Q: What surface of the target does this binder cover?

A: The target is a four-helix bundle copper-binding protein from Pseudomonadota. The binder, a nanobody, lies along its first helix and reaches a helix near the C-terminus, covering a mix of hydrophobic, polar and charged side chains. Every structure and effect on binding here is computed rather than measured.

Q: The target sequence is: MPGVRQTAALQGCIVDCLECYSLCKQEAMNRCLEAGGPHVRPDHFRLMDDCAGICRTAADFMLSSSSFYPKVCAVCAEICDACAQSCEDIGGMDDCARACRGCAQSCRRLELPPSRGQRFG

The starting nanobody is: QVQLVESGGGMVQPGGSLRLSCAASGFTPRVSLESWVRRAPGKGPEWVSYIIDGFGIIDYADSVKGRFTISRDNAKNTLYLQMNSLKPEDTALYYCARFGSKYREDGRDIWGQGTQVTVSS

Predicted starting complex, target first:
């Protein structure tokens, strides 16, 4: 697999995952806990936690150039979409929803290994 | 609008040192991957180093490990590359790049115009 040093798409996905991870963790453990009500429903809160965890894991696999990162990215995309939907349903979580949707989209582009000859820019 | 401007290049003898700067103007995304890439005469681009500030993630190409140090000054919104023990093989046009979240206007991939480093007797 091409490593993080060789593709802009891979580097962009790492950034999207780390942004989604940090935002989901920060929102869940601070804003959601402080707001209560629908923000702490078990189904929503578990999705936030799942999303933060899988995004961090996907970034790790990409950073290590693991041959398994396409499979991890596929799972990450699925969880990010579910989390984004939950954020949209609750409302008032626009930044988190956008970060999750963007991360899912970036992860889907990496479900297959990049083709030979992909370049910067 | 975000722009990256490199400076600090020049001519130096083998064994010398240079410090490259990459000043960013405009908004700084919450998470970004910032990097140095070089293009030697007649060759394709080669990753030199990257940093994901805030996550403690730094890496170097094998050819520069131990000689180059990437760092960031967040107050000045500036990326640095300290290059020590320079060799003729380090002669290249050096670019900085920033990869951010694709769903923010300031998060798209941004490249500087490059600064020339020439190492010769």
């Amino acid at each position: 697999m091409p490593g993080v040093r060789q593709t802009a798409a891979l580097q962009g996905c790492i950034v999207d995952c780390l942004e989604c991870y940090s935002l989901c963790k920060q929102e869940a453990m601070n804003r959601c806990l402080e707001a209560g009500g629908p923000h702490v429903r078990p189904d929503h809160f578990r999705l936030m936690d799942d999303c933060a965890g899988i995004c961090r894991t996907a970034a790790d696999f990409m950073l290590s150039s693991s041959s398994f990162y396409p499979k991890v990215c596929a799972v990450c995309a699925e969880i990010c979409d579910a989390c984004a939907q939950s954020c949209e349903d609750i409302g008032g979580m626009d930044d988190c929803a956008r970060a999750c949707r963007g991360c899912a989209q970036s992860c889907r582009r990496l479900e297959l290994p990049p083709s030979r000859g992909q370049r910067f820019g | 609008q975000v722009q990256l401007v490199e400076s600090g290049g020049g001519m130096v003898q083998p064994g010398g040192s240079l410090r490259l700067s990459c000043a960013a103007s405009g908004f700084t995304p919450r998470v970004s991957l910032e990097s140095w890439v070089r293009r030697a005469p007649g060759k394709g681009p080669e990753w030199v180093s990257y940093i994901i500030d805030g996550f403690g993630i730094i890496d170097y190409a094998d050819s520069v490990k131990g000689r180059f140090t990437i760092s960031r000054d967040n107050a000045k919104n500036t990326l640095y590359l300290q290059m020590n023990s320079l060799k003729p093989e380090d002669t290249a046009l050096y670019y900085c790049a920033r990869f951010g979240s694709k769903y923010r206007e300031d998060g798209r991939d941004i490249w500087g115009q490059g600064t020339q480093v020439t190492v010769s007797s």

Numbering is sequential along each chain, with no antibody scheme. What happens in the first trial, binder Leu33 to Arg?

A: Leu33, in CDR1, rests against target Gln11. The edit is predicted to be damaging, so the start remains the running best. The variant cannot be placed reliably on the target, leaving only the guess that a long, charged side chain fits poorly here.

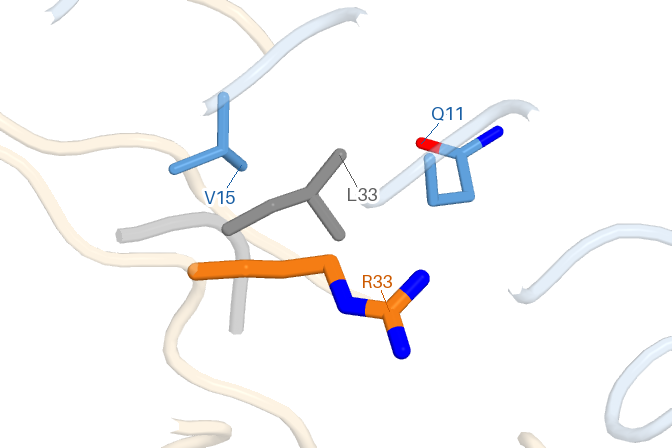
Binder Leu33 to Arg beside target Gln11 and Val15, with the old side chain gray, the new one orange and target residues blue. Each close-up shows one of several predicted models, with close polar atoms joined by dashes; the text goes by what most predictions agree on, which may be fewer bonds.

Q: What about Tyr50 to His, in CDR2?

A: Tyr50 lies against target Leu63. The prediction comes out about level, and the edit is not kept. The smaller His only grazes target Gln11 and Leu63, but gains elsewhere may compensate, including a hydrogen bond from binder Ser35 to target Gln11.

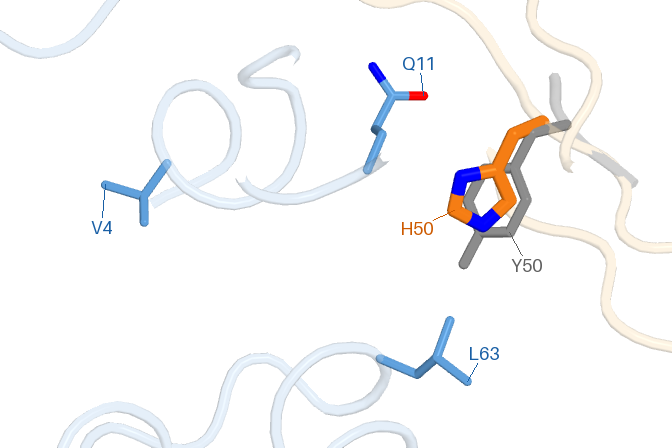
Binder Tyr50 to His, with target Val4, Gln11 and Leu63.

Q: How does Ser101 to Ala fare?

A: This CDR3 serine sits against target Glu19. Ala comes out far ahead in the prediction and joins the running best. It touches the same glutamate, so the contacts do not readily explain the gain. Possibly a methyl group is easier to bury here than a hydroxyl without a hydrogen-bond partner.

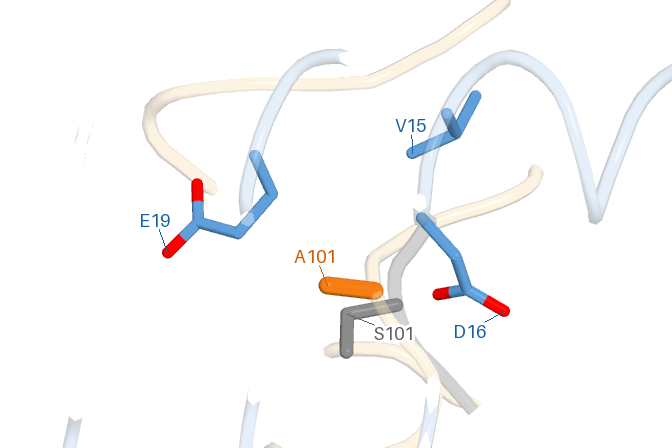
Binder Ser101 to Ala, with target Val15, Asp16 and Glu19.

Q: And Arg30 to Gly together with Tyr103 to Gly?

A: Arg30, in CDR1, forms a salt bridge with target Glu19. Tyr103, in CDR3, hydrogen-bonds to that glutamate and lies against it and target Arg98 and Ala99. The pair is predicted to be severely damaging and is dropped. Both glycines make only faint contact. Losing the ring's coverage is a plausible cause, though this trial cannot separate the edits.

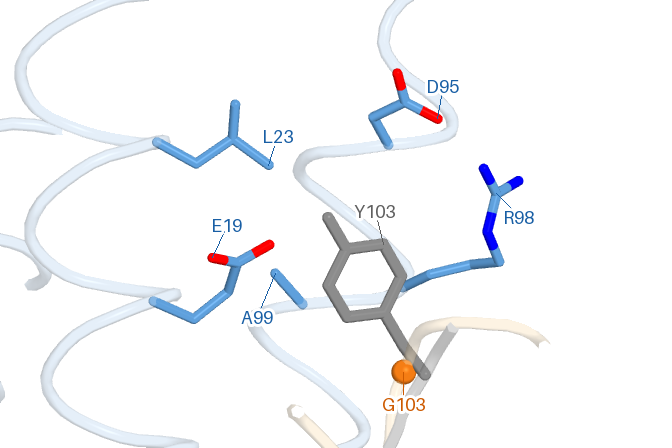
Binder Tyr103 to Gly, with target Glu19, Leu23, Asp95, Arg98 and Ala99.

Q: What does Ser35 to Tyr do?

A: Ser35, in CDR1, hydrogen-bonds to target Gln11. The variant falls far behind the running best in the prediction, and no trustworthy binding arrangement emerges. A bulky ring probably lacks room where the small serine fits.

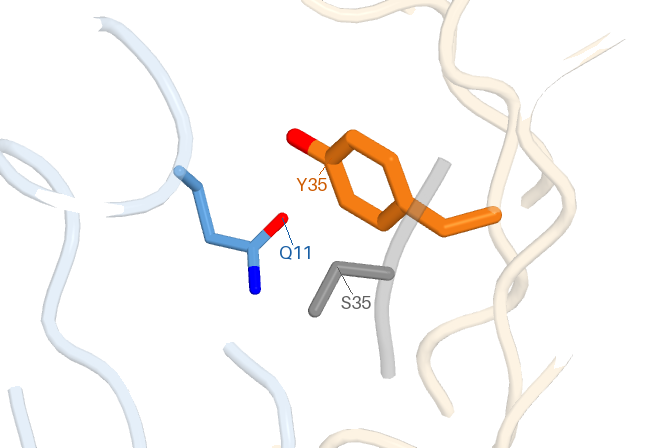
Binder Ser35 to Tyr, with target Gln11.

Q: And the same edit nearby, Ser32 to Tyr?

A: Ser32 only brushes target Val15. Tyr is predicted to be tolerated, with no gain, so Ser stays. The ring makes equally faint contact, suggesting that this CDR1 side chain lies outside the tight part of the interface.

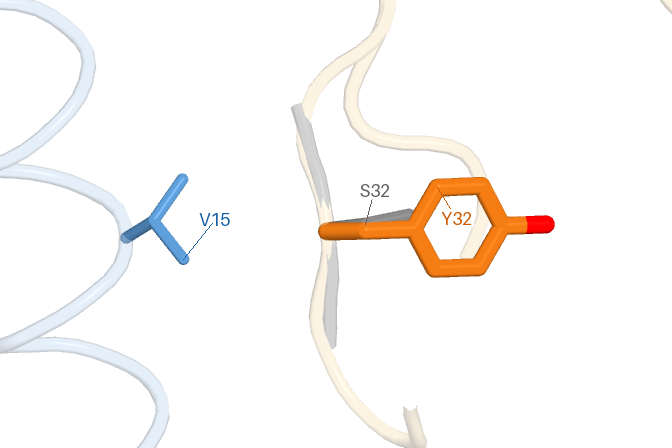
Binder Ser32 to Tyr, with target Val15.

Q: What follows from Lys102 to Gly, in CDR3?

A: Lys102 lies against target Asp16, making a salt bridge and a backbone hydrogen bond, though it also approaches the like-charged target Arg109. Gly comes out behind in the prediction and is not kept. Only the backbone bond survives. The lost side-chain contacts, and perhaps a floppier loop, seem to outweigh any relief from repulsion.

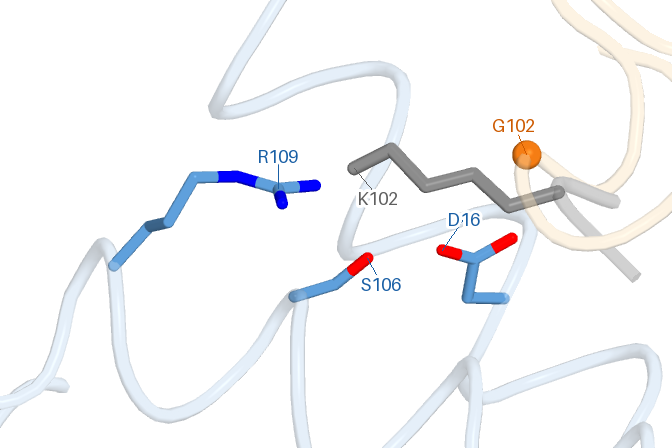
Binder Lys102 to Gly, with target Asp16, Ser106 and Arg109.

Q: How about Tyr103 to Asn on its own?

A: The tyrosine spans target Glu19, Arg98 and Ala99. Replacing it is predicted to be damaging, and the running best stands. Asn retains only target Arg98, while binder Lys102 sits less closely against target Asp16. This polar side chain is probably too short to bridge the two helices.

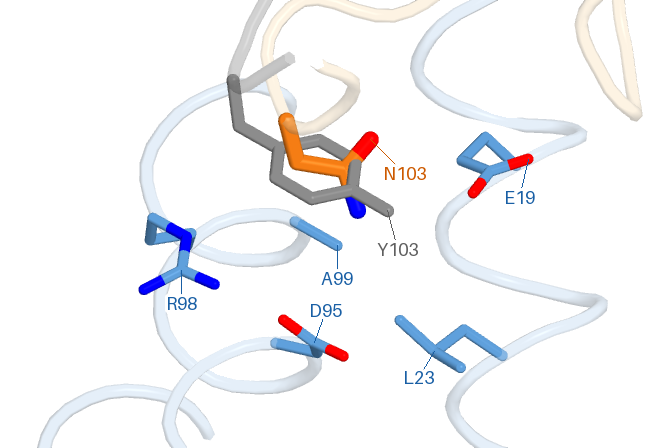
Binder Tyr103 to Asn, with target Glu19, Arg98, Ala99 and their neighbors.

Q: What happens with Phe99 to Ile?

A: Phe99, in CDR3, contacts target Ala8 and Gln11. The edit is predicted to be advantageous and is carried forward. Ile meets target Val15 instead, while binder Val31 and Phe55 regain contact with target Leu18 and Tyr21, respectively. The smaller hydrophobic side chain may let the loops settle better along the helix.

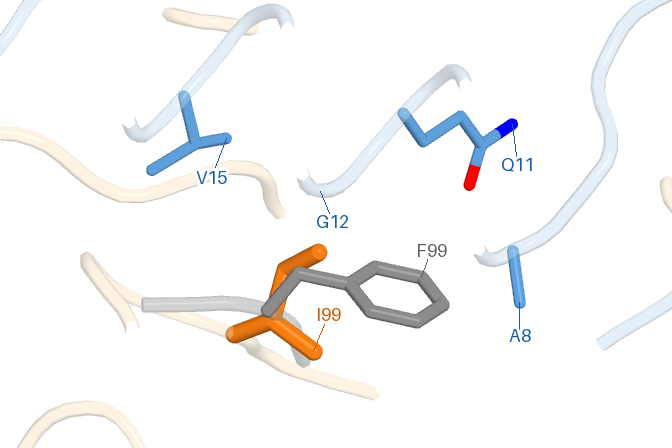
Binder Phe99 to Ile, with target Ala8, Gln11, Gly12 and Val15.

Q: What of Ile52 to Met combined with Tyr103 to Ile?

A: Ile52, in CDR2, touches target Leu18, and Tyr103 still covers target Glu19, Arg98 and Ala99. This pair lands far behind in the prediction and is discarded. Both replacements keep those neighbors, but the hydrogen bond to target Glu19 disappears and binder Phe55 leaves target Tyr21. Those losses or a poorer shape match could be responsible, and neither edit can be singled out.

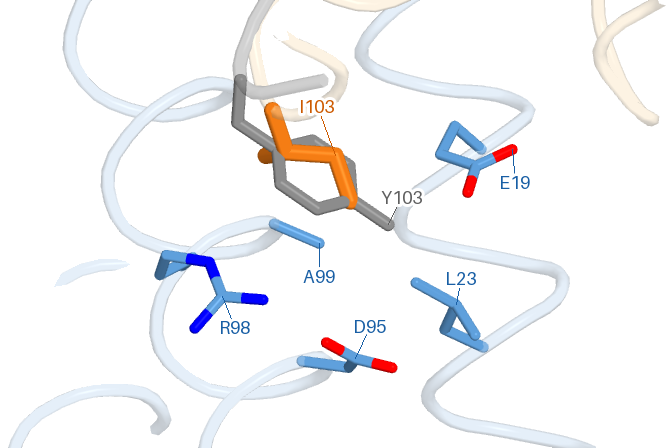
Binder Tyr103 to Ile, with target Glu19, Arg98, Ala99 and their neighbors.

Q: And Val31 to Trp, in CDR1?

A: Val31 nestles against target Leu18 and Glu19. Trp is predicted to be highly damaging, so Val stays. The ring contacts target Glu19 and Ser22 but misses Leu18, and binder Arg30 loses its salt bridge to target Glu19. The extra bulk probably crowds this spot.

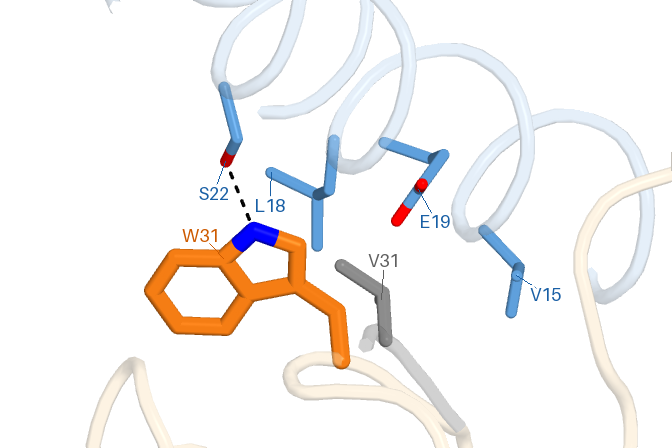
Binder Val31 to Trp, with target Val15, Leu18, Glu19 and Ser22.

Q: How do Tyr50 to Gln and Ala101 to Tyr do together?

A: In the running best, Tyr50 touches target Gln11 and Ala101 touches target Glu19. The prediction puts the pair far behind, and neither is kept. Gln50 hydrogen-bonds to target Gln11 and Tyr101 meets target Val15 and Asp16, but the binder shifts, and its Lys102 and Tyr103 lose their hydrogen bonds. The large ring may displace CDR3, although its effect is not isolated.

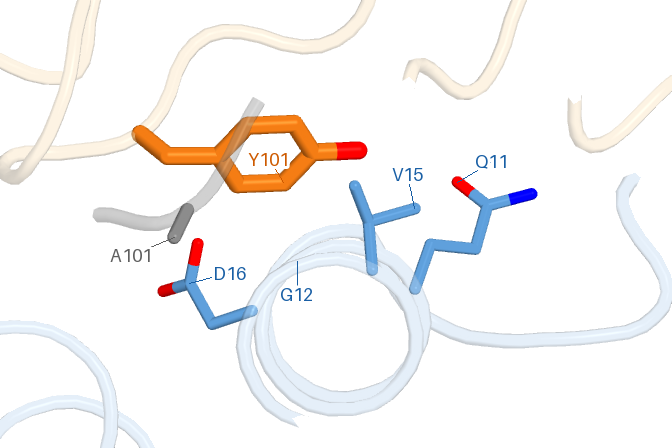
Binder Ala101 to Tyr, with the old binder laid onto the new pose beside target Gln11, Gly12, Val15 and Asp16.

Q: What about Arg30 to Gly with Tyr103 to Met?

A: Arg30 has its salt bridge to target Glu19, while Tyr103 hydrogen-bonds to that residue and reaches target Arg98 and Ala99. Together the edits come out ahead in the prediction, and both enter the running best. Met loses the hydrogen bond but keeps the tyrosine's neighbors and adds target Leu23 and Asp95. Gly30 hardly reaches target Glu19, which now accepts a backbone hydrogen bond from binder Val31. Framework Trp47 of the binder also gains target Val4 and Arg5.

Since Gly30 also appears in the unfavorable pairing with Gly103, the flexible Met plausibly helps by fitting between the helices. However, those designs differ at binder position 99 too, and neither edit is tried alone.

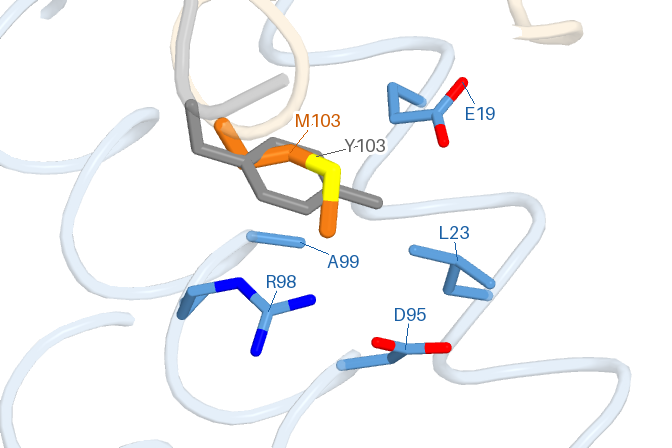
Binder Tyr103 to Met, with target Glu19, Leu23, Asp95, Arg98 and Ala99.

Q: What is the effect of Tyr50 to Phe?

A: By now Tyr50 only skims target Gln6, Gln11 and Leu63. Removing its hydroxyl is predicted to be tolerated, leaving the running best unchanged. Phe picks up target Val4 as binder Trp47 lets go of it, which may be an even trade.

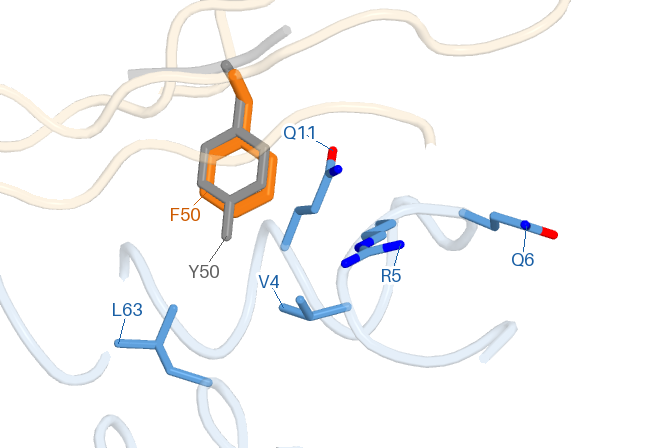
Binder Tyr50 to Phe, with target Val4, Arg5, Gln6, Gln11 and Leu63.

Q: And Arg108 to Tyr, in CDR3?

A: Arg108 lies over target Gly12, hydrogen-bonds to its backbone and forms a salt bridge with target Asp16. Tyr comes out behind in the prediction and is set aside. It finds no lasting contact, and binder Trp47 and Asp59 lose contacts with the target's N-terminal loop. A neutral ring apparently cannot replace arginine's reach and charge.

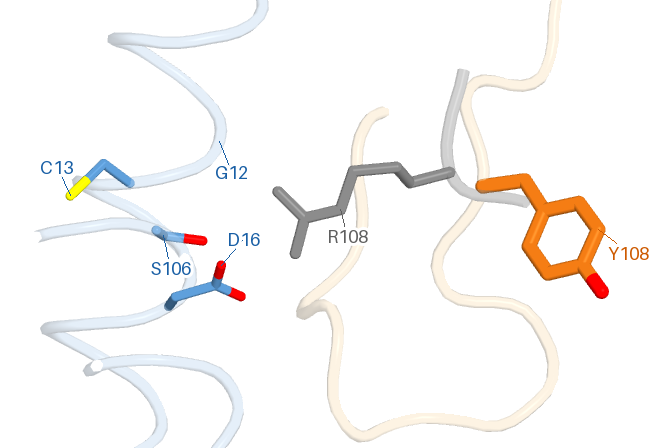
Binder Arg108 to Tyr, with target Gly12, Cys13, Asp16 and Ser106.

Q: How does Arg104 to His compare?

A: This CDR3 arginine leans on target Glu19 and forms a salt bridge with it. The prediction is essentially unchanged, and Arg stays. His scarcely reaches the glutamate, so this bridge seems dispensable, perhaps because other binder residues already surround it.

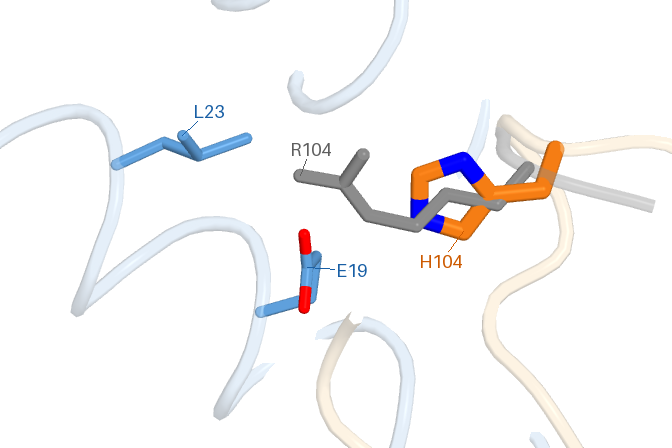
Binder Arg104 to His, with target Glu19 and Leu23.

Q: What happens with Arg108 to Gly?

A: Arg108 still holds target Gly12 and Asp16. Its removal is predicted to be damaging, and the edit is not kept. Gly makes no stable contact, binder Trp47 loses target Val4 and Arg5, and binder Ile99 loses target Gln11. With both a large and a tiny replacement behind, arginine's own interactions probably matter.

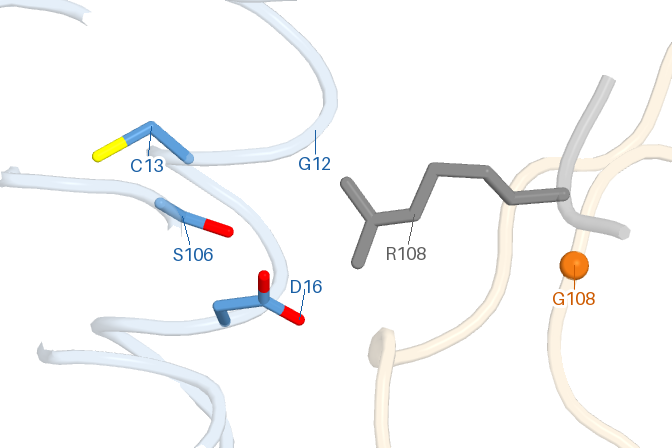
Binder Arg108 to Gly, with target Gly12, Cys13, Asp16 and Ser106.

Q: Which design is best overall?

A: The one carrying Ser101 to Ala, Phe99 to Ile, Arg30 to Gly and Tyr103 to Met. It comes out far ahead of the start in the prediction, with a confidently modelled interface.

Its sequence is: QVQLVESGGGMVQPGGSLRLSCAASGFTPGVSLESWVRRAPGKGPEWVSYIIDGFGIIDYADSVKGRFTISRDNAKNTLYLQMNSLKPEDTALYYCARIGAKMREDGRDIWGQGTQVTVSS

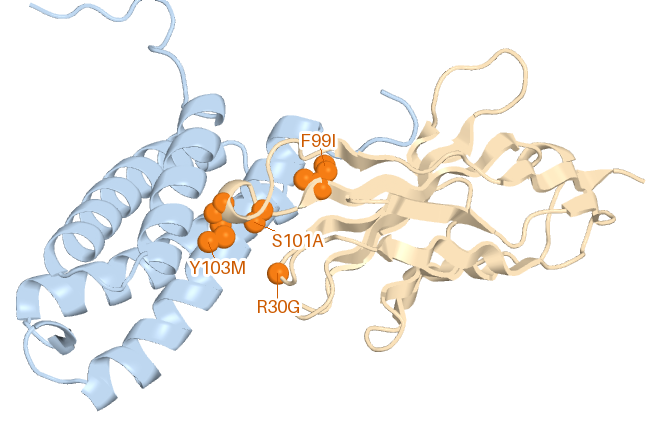
The whole final complex, with the target pale blue, the binder pale orange and side chains that differ from the start as orange spheres.

Q: What does this target want from a binder?

A: The predictions favor a close fit along the first helix, with compact nonpolar side chains on the binder: Ala at 101, Val at 31 and Ile at 99. At binder position 103 they favor a side chain long enough to span target Glu19, Arg98 and Ala99, with Met, alongside Gly30, doing best. They also favor positive charge near target Asp16, from binder Lys102 and Arg108, whereas individual salt bridges to target Glu19 look less important.

The modelled interface also rests on hydrophobic CDR2 residues, Ile52, Phe55 and Ile57, covering target Leu18, Tyr21 and Leu63. Binder Trp47 lies against the N-terminal loop, where binder Asp59 and Asp62 pair with target Arg5. None of these is edited alone.

Binder positions 32, 50 and 104 tolerate the single edits tried. The predictions argue against bulky rings at 31, 35 and probably 101, Arg at 33, short side chains at 103, and removing the charged side chains at 102 or 108.